Substitutions in a minibinder against a bacterial DUF3820 family protein

The target, a bacterial DUF3820 family protein or one domain of it, had this sequence: MNLDPTSLIKLNTTQMPYGKFRGVHLIDLPEPYVLWTYENQLPAGSLGELFKELYEIKVNGLEGLVKKIGNGANFN

The starting minibinder had this sequence: GEEEFLDEEELEELQDELMEAYFIEAAKGNVDKAKEFIKEKLLRRKNPEEVAERIYRILKEEAEKNEDVKEFAKVFVEVMVDLGWMEPQ

Backbone model:
Amino acid sequence: MNLDPTSLIKLNTTQMPYGKFRGVHLIDLPEPYVLWTYENQLPAGSLGELFKELYEIKVNGLEGLVKKIGNGANFN
Amino acid sequence: GEEEFLDEEELEELQDELMEAYFIEAAKGNVDKAKEFIKEKLLRRKNPEEVAERIYRILKEEAEKNEDVKEFAKVFVEVMVDLGWMEPQ
């Protein structure tokens, strides 16, 4: 898996800008929502690129690792 | 009257609906359709220009913190210009 570290930090810090989970950090979005959105309503632009990475994280069960990376970035 | 005034929660719900429509339709290449939807939703209001100005103020603040909101704000400005409510940027 070849995930960009900057994108992983963004998954921990970017809030969903619209919808049922508006305001929730992307990494914290429920897996069923992420999978459905990826397959049916992938958003345009950089948000869509983040969703592609988020999809891979969810299907591989790597949420804990990604959150740990984000917590490391935020401890300063 | 004053009973047609959108409260802040209603205004945020409208903004959310418009933003969602943009991101979904733009992914399909349908940016013009998304902009027409935004125009239609705004023009249904009794004071559509005022509603749009209030939404824009919120978007400007949120765009400082969220690049995706910044992207939508640019499209929203295009709509306001198209409707004659804002000078071209």

All structures and binding changes described here were predicted by a computational model, and none was observed experimentally.

The first variant was Asp16→Ser, in the binder's first helix, where the aspartate had packed against the target's Tyr18 and hydrogen-bonded to the backbone of its Gly19. It scored above the starting design and became the parent. Serine kept both contacts and added packing against the target's Arg22, although binder Glu12 lost a backbone hydrogen bond to that arginine. A small, neutral hydroxyl side chain was apparently enough to engage this loop.

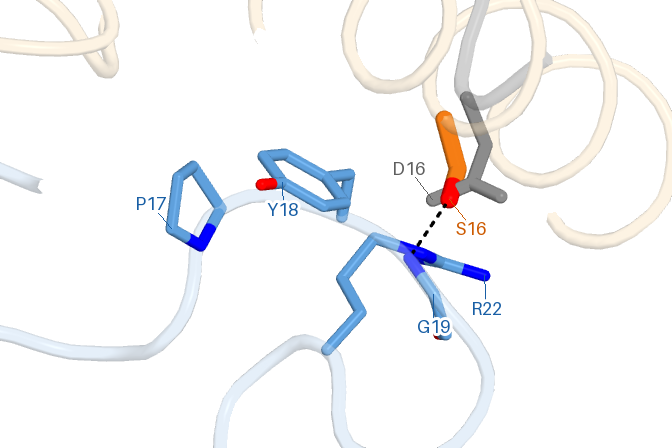
Asp16→Ser beside target Tyr18, Gly19 and Arg22, with the old side chain gray, the new one orange and target residues blue. Each close-up shows one of several predicted models, with close polar atoms joined by dashes; the description keeps to bonds found in a majority of the models.

Phe23→Tyr changed a first-helix ring that lay against the target's Tyr18, Pro43 and Ala44, with a backbone-to-backbone hydrogen bond to Ala44. Predicted affinity decreased sharply, and the parent was kept. Tyrosine retained the backbone bond but packed against target Leu47 in place of Ala44. Binder Glu71 gained hydrogen bonds to target Ser46, while binder Ser16 and Met19 both lost their packing on target Tyr18. The added hydroxyl may have shifted how the helix sat in this parent.

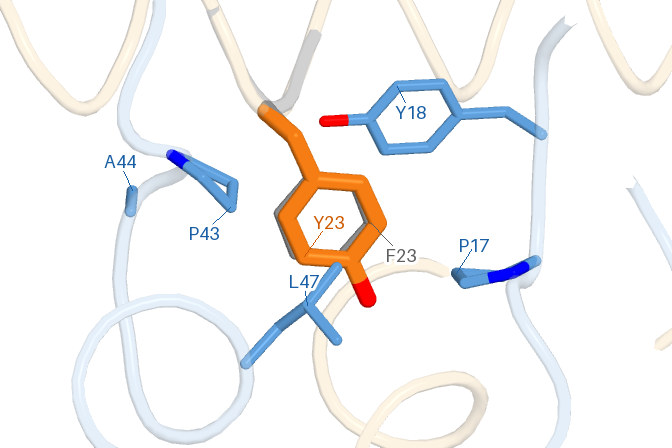
Phe23→Tyr among target Tyr18, Pro43, Ala44 and Leu47.

Ser16→Pro replaced the serine that touched the target's Tyr18, Gly19 and Arg22. The variant ranked far lower than the parent, and the model could not place it on the target with confidence. Proline has neither a side-chain hydroxyl nor a backbone NH, so it probably both removed the bond to Gly19 and strained the helix.

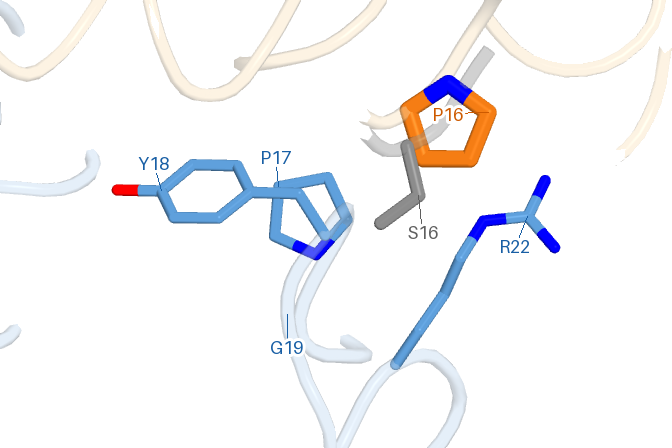
Ser16→Pro near target Tyr18, Gly19 and Arg22.

In Asp7→Ser/Glu13→Asp/Ala27→Ser/Glu67→Asp, the binder's Asp7 had made no lasting contact and its Glu13 had only grazed target Arg22. Ala27 had rested on target Pro43 and Ala44, and Glu67, in the fourth helix, had formed a salt bridge with target Lys10. The combination was a poorer predicted binder and was dropped. Asp13 gained a salt bridge to Arg22, and Ser27 a hydrogen bond to the backbone of target Leu42, but Asp67 no longer reached Lys10. Shortening that acid may have outweighed the new polar contacts, though no substitution was isolated.

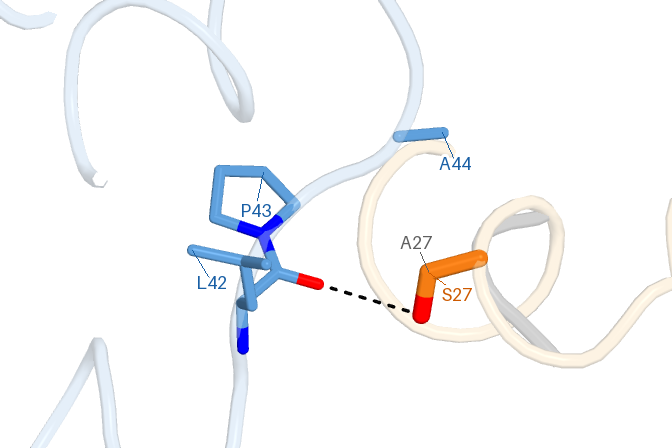
Ala27→Ser against target Leu42, Pro43 and Ala44.

Glu13→Arg reversed the charge of the first-helix residue that grazed the target's Arg22. It scored far below the parent. The new arginine made no stable contact with the target. Repulsion from Arg22 was possible in this background, but the contacts alone did not account for so large a drop.

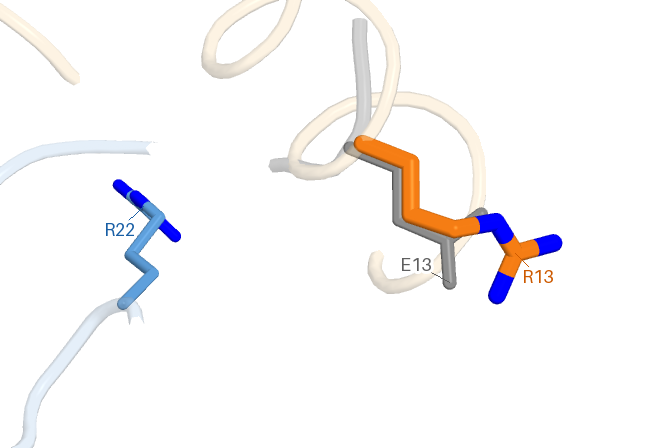
Glu13→Arg near target Arg22.

Phe23→Tyr/Glu49→Arg/Asp68→Ala revisited the ring lying on the target's Tyr18, Pro43 and Ala44. Binder Glu49, in the third helix, had been out of contact, while Asp68, in the fourth, had hydrogen-bonded to target Ser46 and the Leu47 backbone and packed against Leu47. Predicted affinity increased, and all three substitutions were carried forward. Tyr23 packed on Tyr18 and Pro43 and kept the backbone bond to Ala44, Ala68 still touched Leu47, and Arg49 made no contact. Binder Glu71 now hydrogen-bonded to Ser46 and packed against it. Its hydrogen bonds had also appeared with Phe23→Tyr alone, so they could not by themselves explain the gain. Removing a charge beside the hydrophobic Leu47 may have helped accommodate the tyrosine, but a contribution from Arg49 could not be excluded.

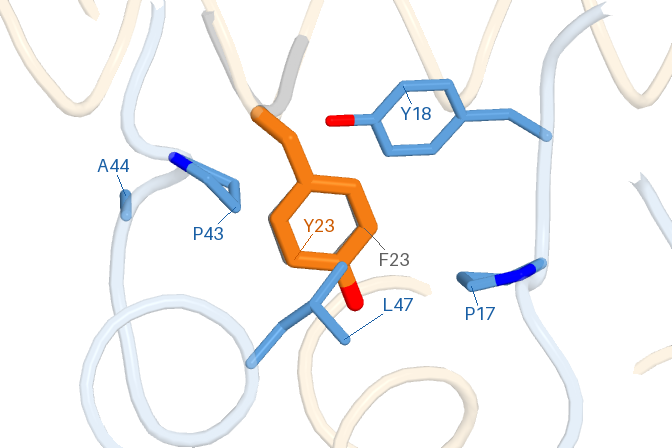
Phe23→Tyr with target Pro17, Tyr18, Pro43, Ala44 and Leu47.

Ile24→Leu/Glu67→Asp/Ala68→Tyr altered three contacting binder residues: Ile24 had packed on the target's Gln41, Glu67 had engaged its Lys10 and Ser46, and Ala68 had touched its Leu47. This variant was expected to be a much weaker binder than the parent, and no reliable binding arrangement emerged. A tyrosine may have been too large for the space that alanine occupied, although the other two substitutions could have contributed.

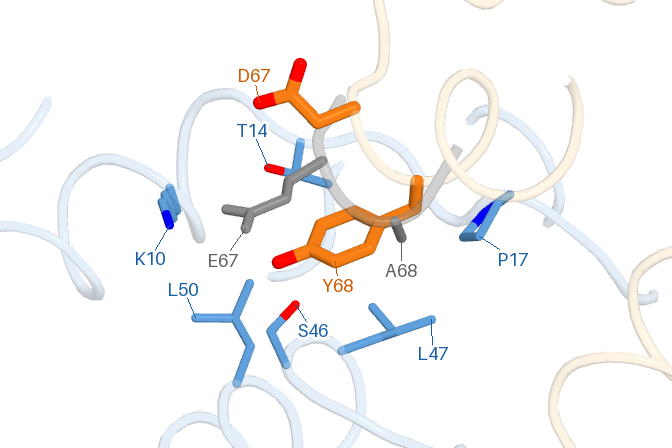
Ala68→Tyr and Glu67→Asp near target Lys10, Ser46 and Leu47.

Ser16→Pro was then tried in the newer parent, where the serine still contacted the target's Tyr18, Gly19 and Arg22. Again it ranked far lower. This time proline was modelled against Tyr18 and Arg22, but the hydrogen bond to Gly19 was gone, as was a salt bridge from binder Glu12 to Arg22. Packing alone seemed unable to make up for the missing hydroxyl and the likely helix distortion.

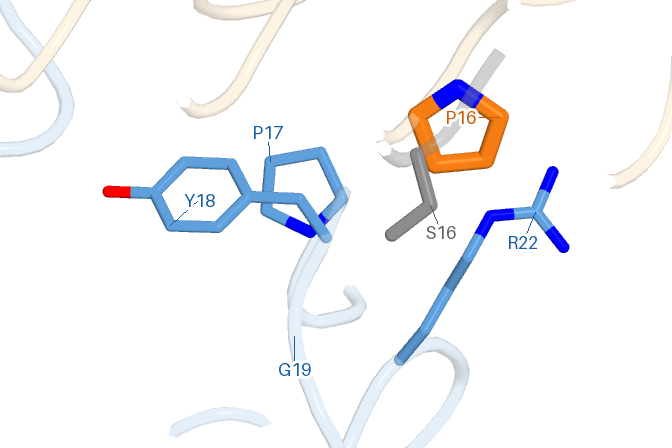
Ser16→Pro with target Pro17, Tyr18, Gly19 and Arg22.

Gly1→Asp/Glu2→Pro/Phe5→Gly/Gln15→Met changed three residues in the binder's N-terminal loop and one in its first helix, none of which had a steady contact with the target. The result was a better predicted binder and became the parent. The loop residues stayed out of contact, Met15 just brushed target Arg22, and binder Tyr23 gained packing on target Pro17. A subtle reseating of the helix was plausible, but these small differences did not identify which substitution helped.

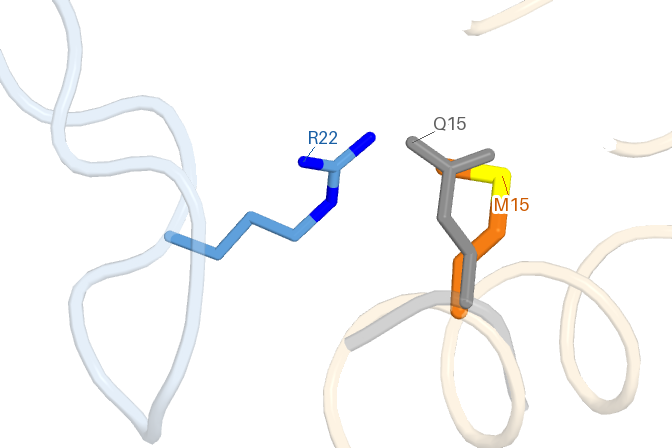
Gln15→Met beside target Arg22.

Glu4→Asp/Glu13→Arg/Arg44→Glu involved the binder's N-terminal loop, first helix and second helix, at positions that were all out of contact in this parent. It scored about level with the parent and was not adopted. None of the new side chains engaged the target. Arg13, so costly earlier, was tolerated here, perhaps because position 13 no longer grazed target Arg22 or because Glu44 offset the added charge.

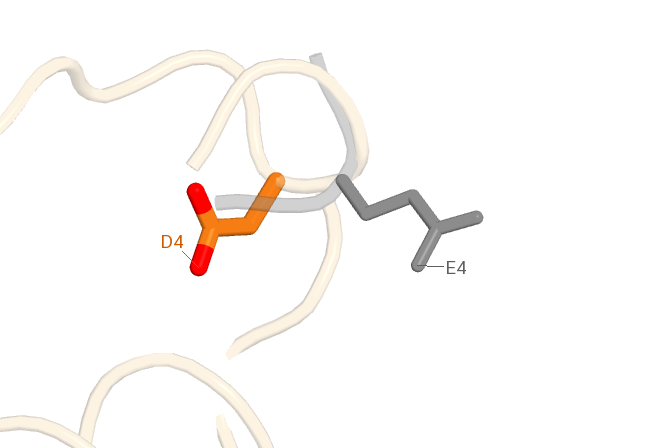
Glu4→Asp, with no target residue close enough to be drawn.

Glu12→Ile/Ser16→Asp/Ala27→Gly replaced first-helix residues that had, respectively, formed a salt bridge with the target's Arg22, hydrogen-bonded to its Gly19 and packed on its Ala44. Predicted affinity decreased, so the parent stood. Ile12 and Gly27 made only glancing contacts. Asp16 kept the Gly19 bond and formed its own salt bridge to Arg22, and binder Tyr23 gained packing on target Ala44 and Leu47. However, binder Glu62 lost Arg22, and Glu67 lost target Lys10 and Ser46. The new charge pair apparently did not compensate, and glycine may also have loosened the helix.

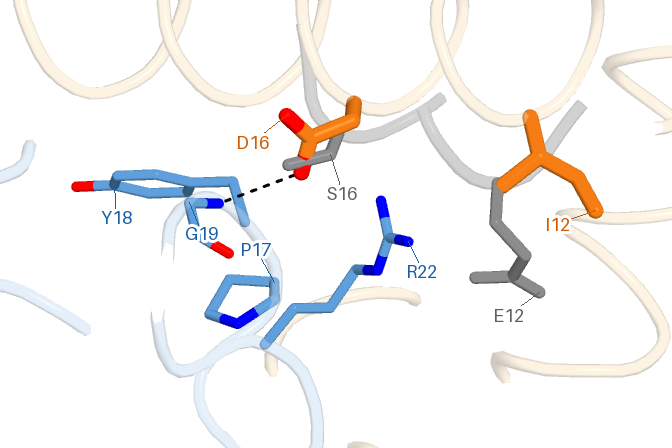
Ser16→Asp and Glu12→Ile near target Tyr18, Gly19 and Arg22.

In Glu12→Asp/Glu20→Lys/Ala26→Tyr/Glu62→Lys, the binder's Glu12 and third-helix Glu62 had both formed salt bridges with target Arg22. Glu20 had packed on target Tyr18, and Ala26 had lightly touched target Ala44. The variant scored far below the parent. Asp12 preserved its salt bridge, Lys20 still lay on Tyr18 and Tyr26 packed on Ala44, but Lys62 lost contact and binder Tyr23 came off target Pro17. Turning an acidic partner of Arg22 into a positive charge was a likely cause, though it was not tested alone.

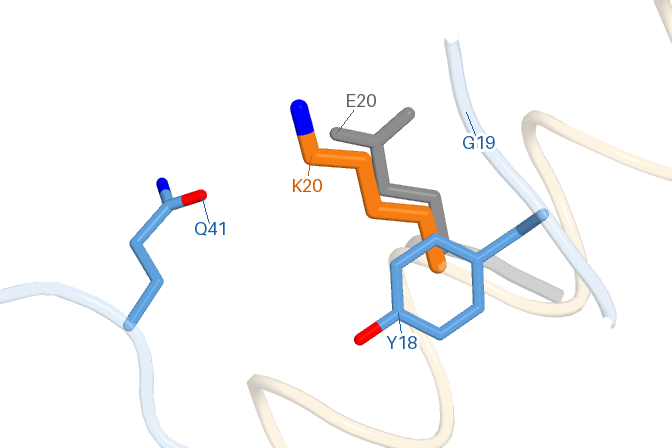
Glu20→Lys beside target Tyr18, Gly19 and Gln41.

Glu20→Thr/Ile24→Gln/Glu62→Gln/Glu71→Asp changed the binder's partners for the target's Tyr18, Gln41, Arg22 and Ser46, in that order. It was a much poorer predicted binder and was set aside. Thr20 still packed on Tyr18, and Asp71 held Ser46 while adding a bond to the target's Leu47 backbone. Gln24 and Gln62, however, made no stable contacts. Binder Glu12 also lost its salt bridge, Ser16 bonded to Arg22 instead of Gly19, and Tyr23 traded target Pro43 for Leu47. Removing a hydrophobic contact and an acid together may have displaced the first helix.

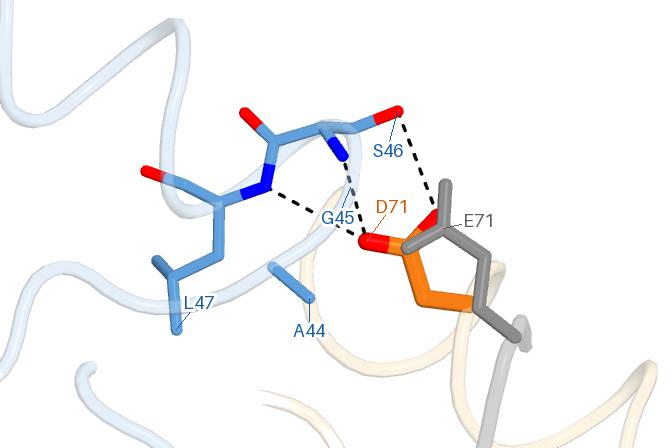
Glu71→Asp with target Ala44, Gly45, Ser46 and Leu47.

Glu61→Arg reversed a charge in the binder's third helix, at a position with no steady target contact. It ranked lower than the parent. Arg61 did not touch the target either, but neighboring Glu62 lost its salt bridge to target Arg22. Binder Tyr23 also left target Pro17, although Ser16 and Met19 gained packing on target Tyr18. The arginine may have competed for Glu62 or made this surface less attractive to Arg22.

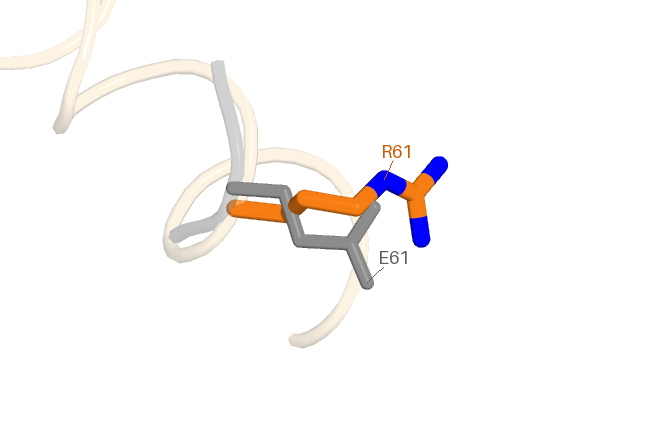
Glu61→Arg, with no target residue near enough to be shown.

Met15→Trp/Glu20→Tyr/Tyr23→Leu/Ala26→Trp reshaped the binder's first helix. Met15 and Ala26 had only skimmed the target's Arg22 and Ala44, Glu20 had packed on its Tyr18, and Tyr23 had lain against its Pro17, Tyr18 and Pro43. Predicted affinity decreased greatly, and the model found no convincing placement for the binder. Losing the central ring while adding bulky aromatics around it probably spoiled the fit, but the effects could not be separated.

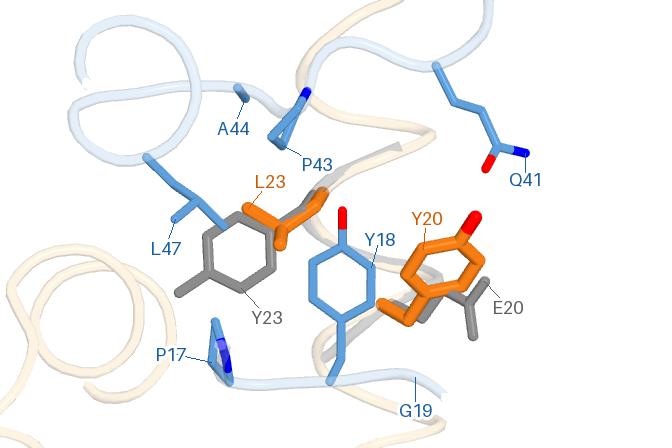
Glu20→Tyr and Tyr23→Leu, laid onto the parent's pose, near target Pro17, Tyr18, Gln41 and Pro43.

Glu71→Phe replaced the fourth-helix glutamate that packed against the target's Ser46 and hydrogen-bonded to both its side chain and backbone. The variant was expected to be a weaker binder than the parent. Phenylalanine made no lasting contact, and binder Glu67 also lost its packing on Ser46. New packing elsewhere, including binder Tyr23 on target Leu47, did not compensate. This site seemed to need a hydrogen-bond acceptor, which the phenyl ring could not supply.

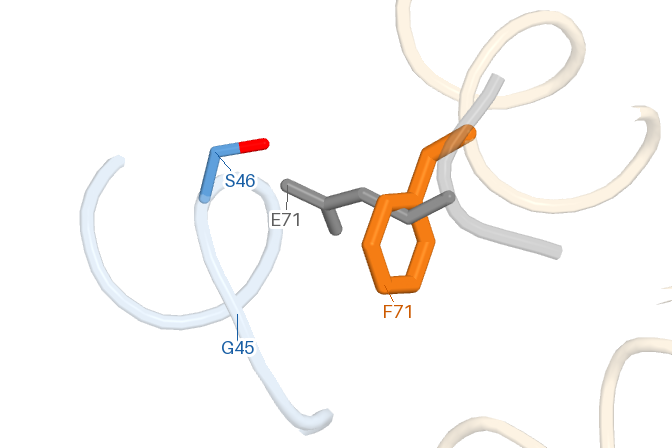
Glu71→Phe beside target Gly45 and Ser46.

The best design overall carried Gly1→Asp/Glu2→Pro/Phe5→Gly/Gln15→Met/Asp16→Ser/Phe23→Tyr/Glu49→Arg/Asp68→Ala. It ranked far higher than the starting design and had a confidently predicted interface. Its sequence was: DPEEGLDEEELEELMSELMEAYYIEAAKGNVDKAKEFIKEKLLRRKNPREVAERIYRILKEEAEKNEAVKEFAKVFVEVMVDLGWMEPQ

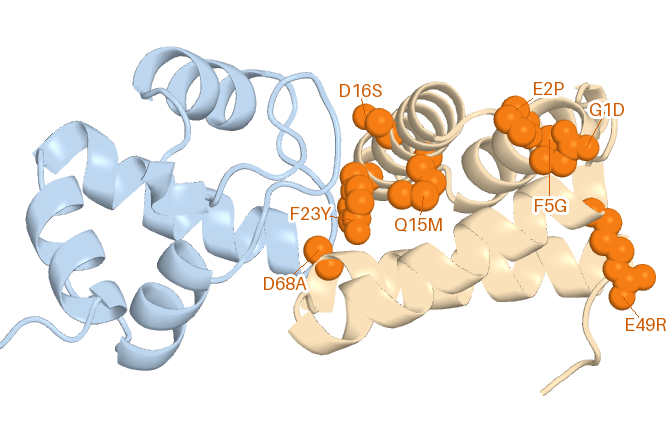
The whole final complex, with the target pale blue, the binder pale orange and side chains that differ from the start as orange spheres.

The predictions favored a binder whose first helix lay against two target loops, one carrying Pro17, Tyr18 and Gly19 and the other Gln41 to Ala44. At its center was an aromatic residue at binder position 23, packed on Pro17, Tyr18 and Pro43 and backbone-bonded to Ala44. Tyrosine there was favored only when it arrived with Ala68 and Arg49. Around it, the best design used a small hydrogen-bonding serine at 16 for Gly19, Met19 against Pro17, Glu20 against Tyr18, hydrophobic Ile24 against Gln41 and a small alanine at 27 against Ala44.

Around this packing, the predictions favored acidic binder side chains: positions 12 and 62 for the target's Arg22, a full-length glutamate at 67 for its Lys10, and Glu71 for its Ser46. Binder Asn66 added a hydrogen bond to the backbone of target Gln15. Single substitutions argued against proline at 16, arginine at 61 and phenylalanine at 71, while arginine at 13 depended on context. Combined substitutions argued, less directly, against losing the acid at 62, shortening the one at 67, or crowding positions 26 and 68 with large rings.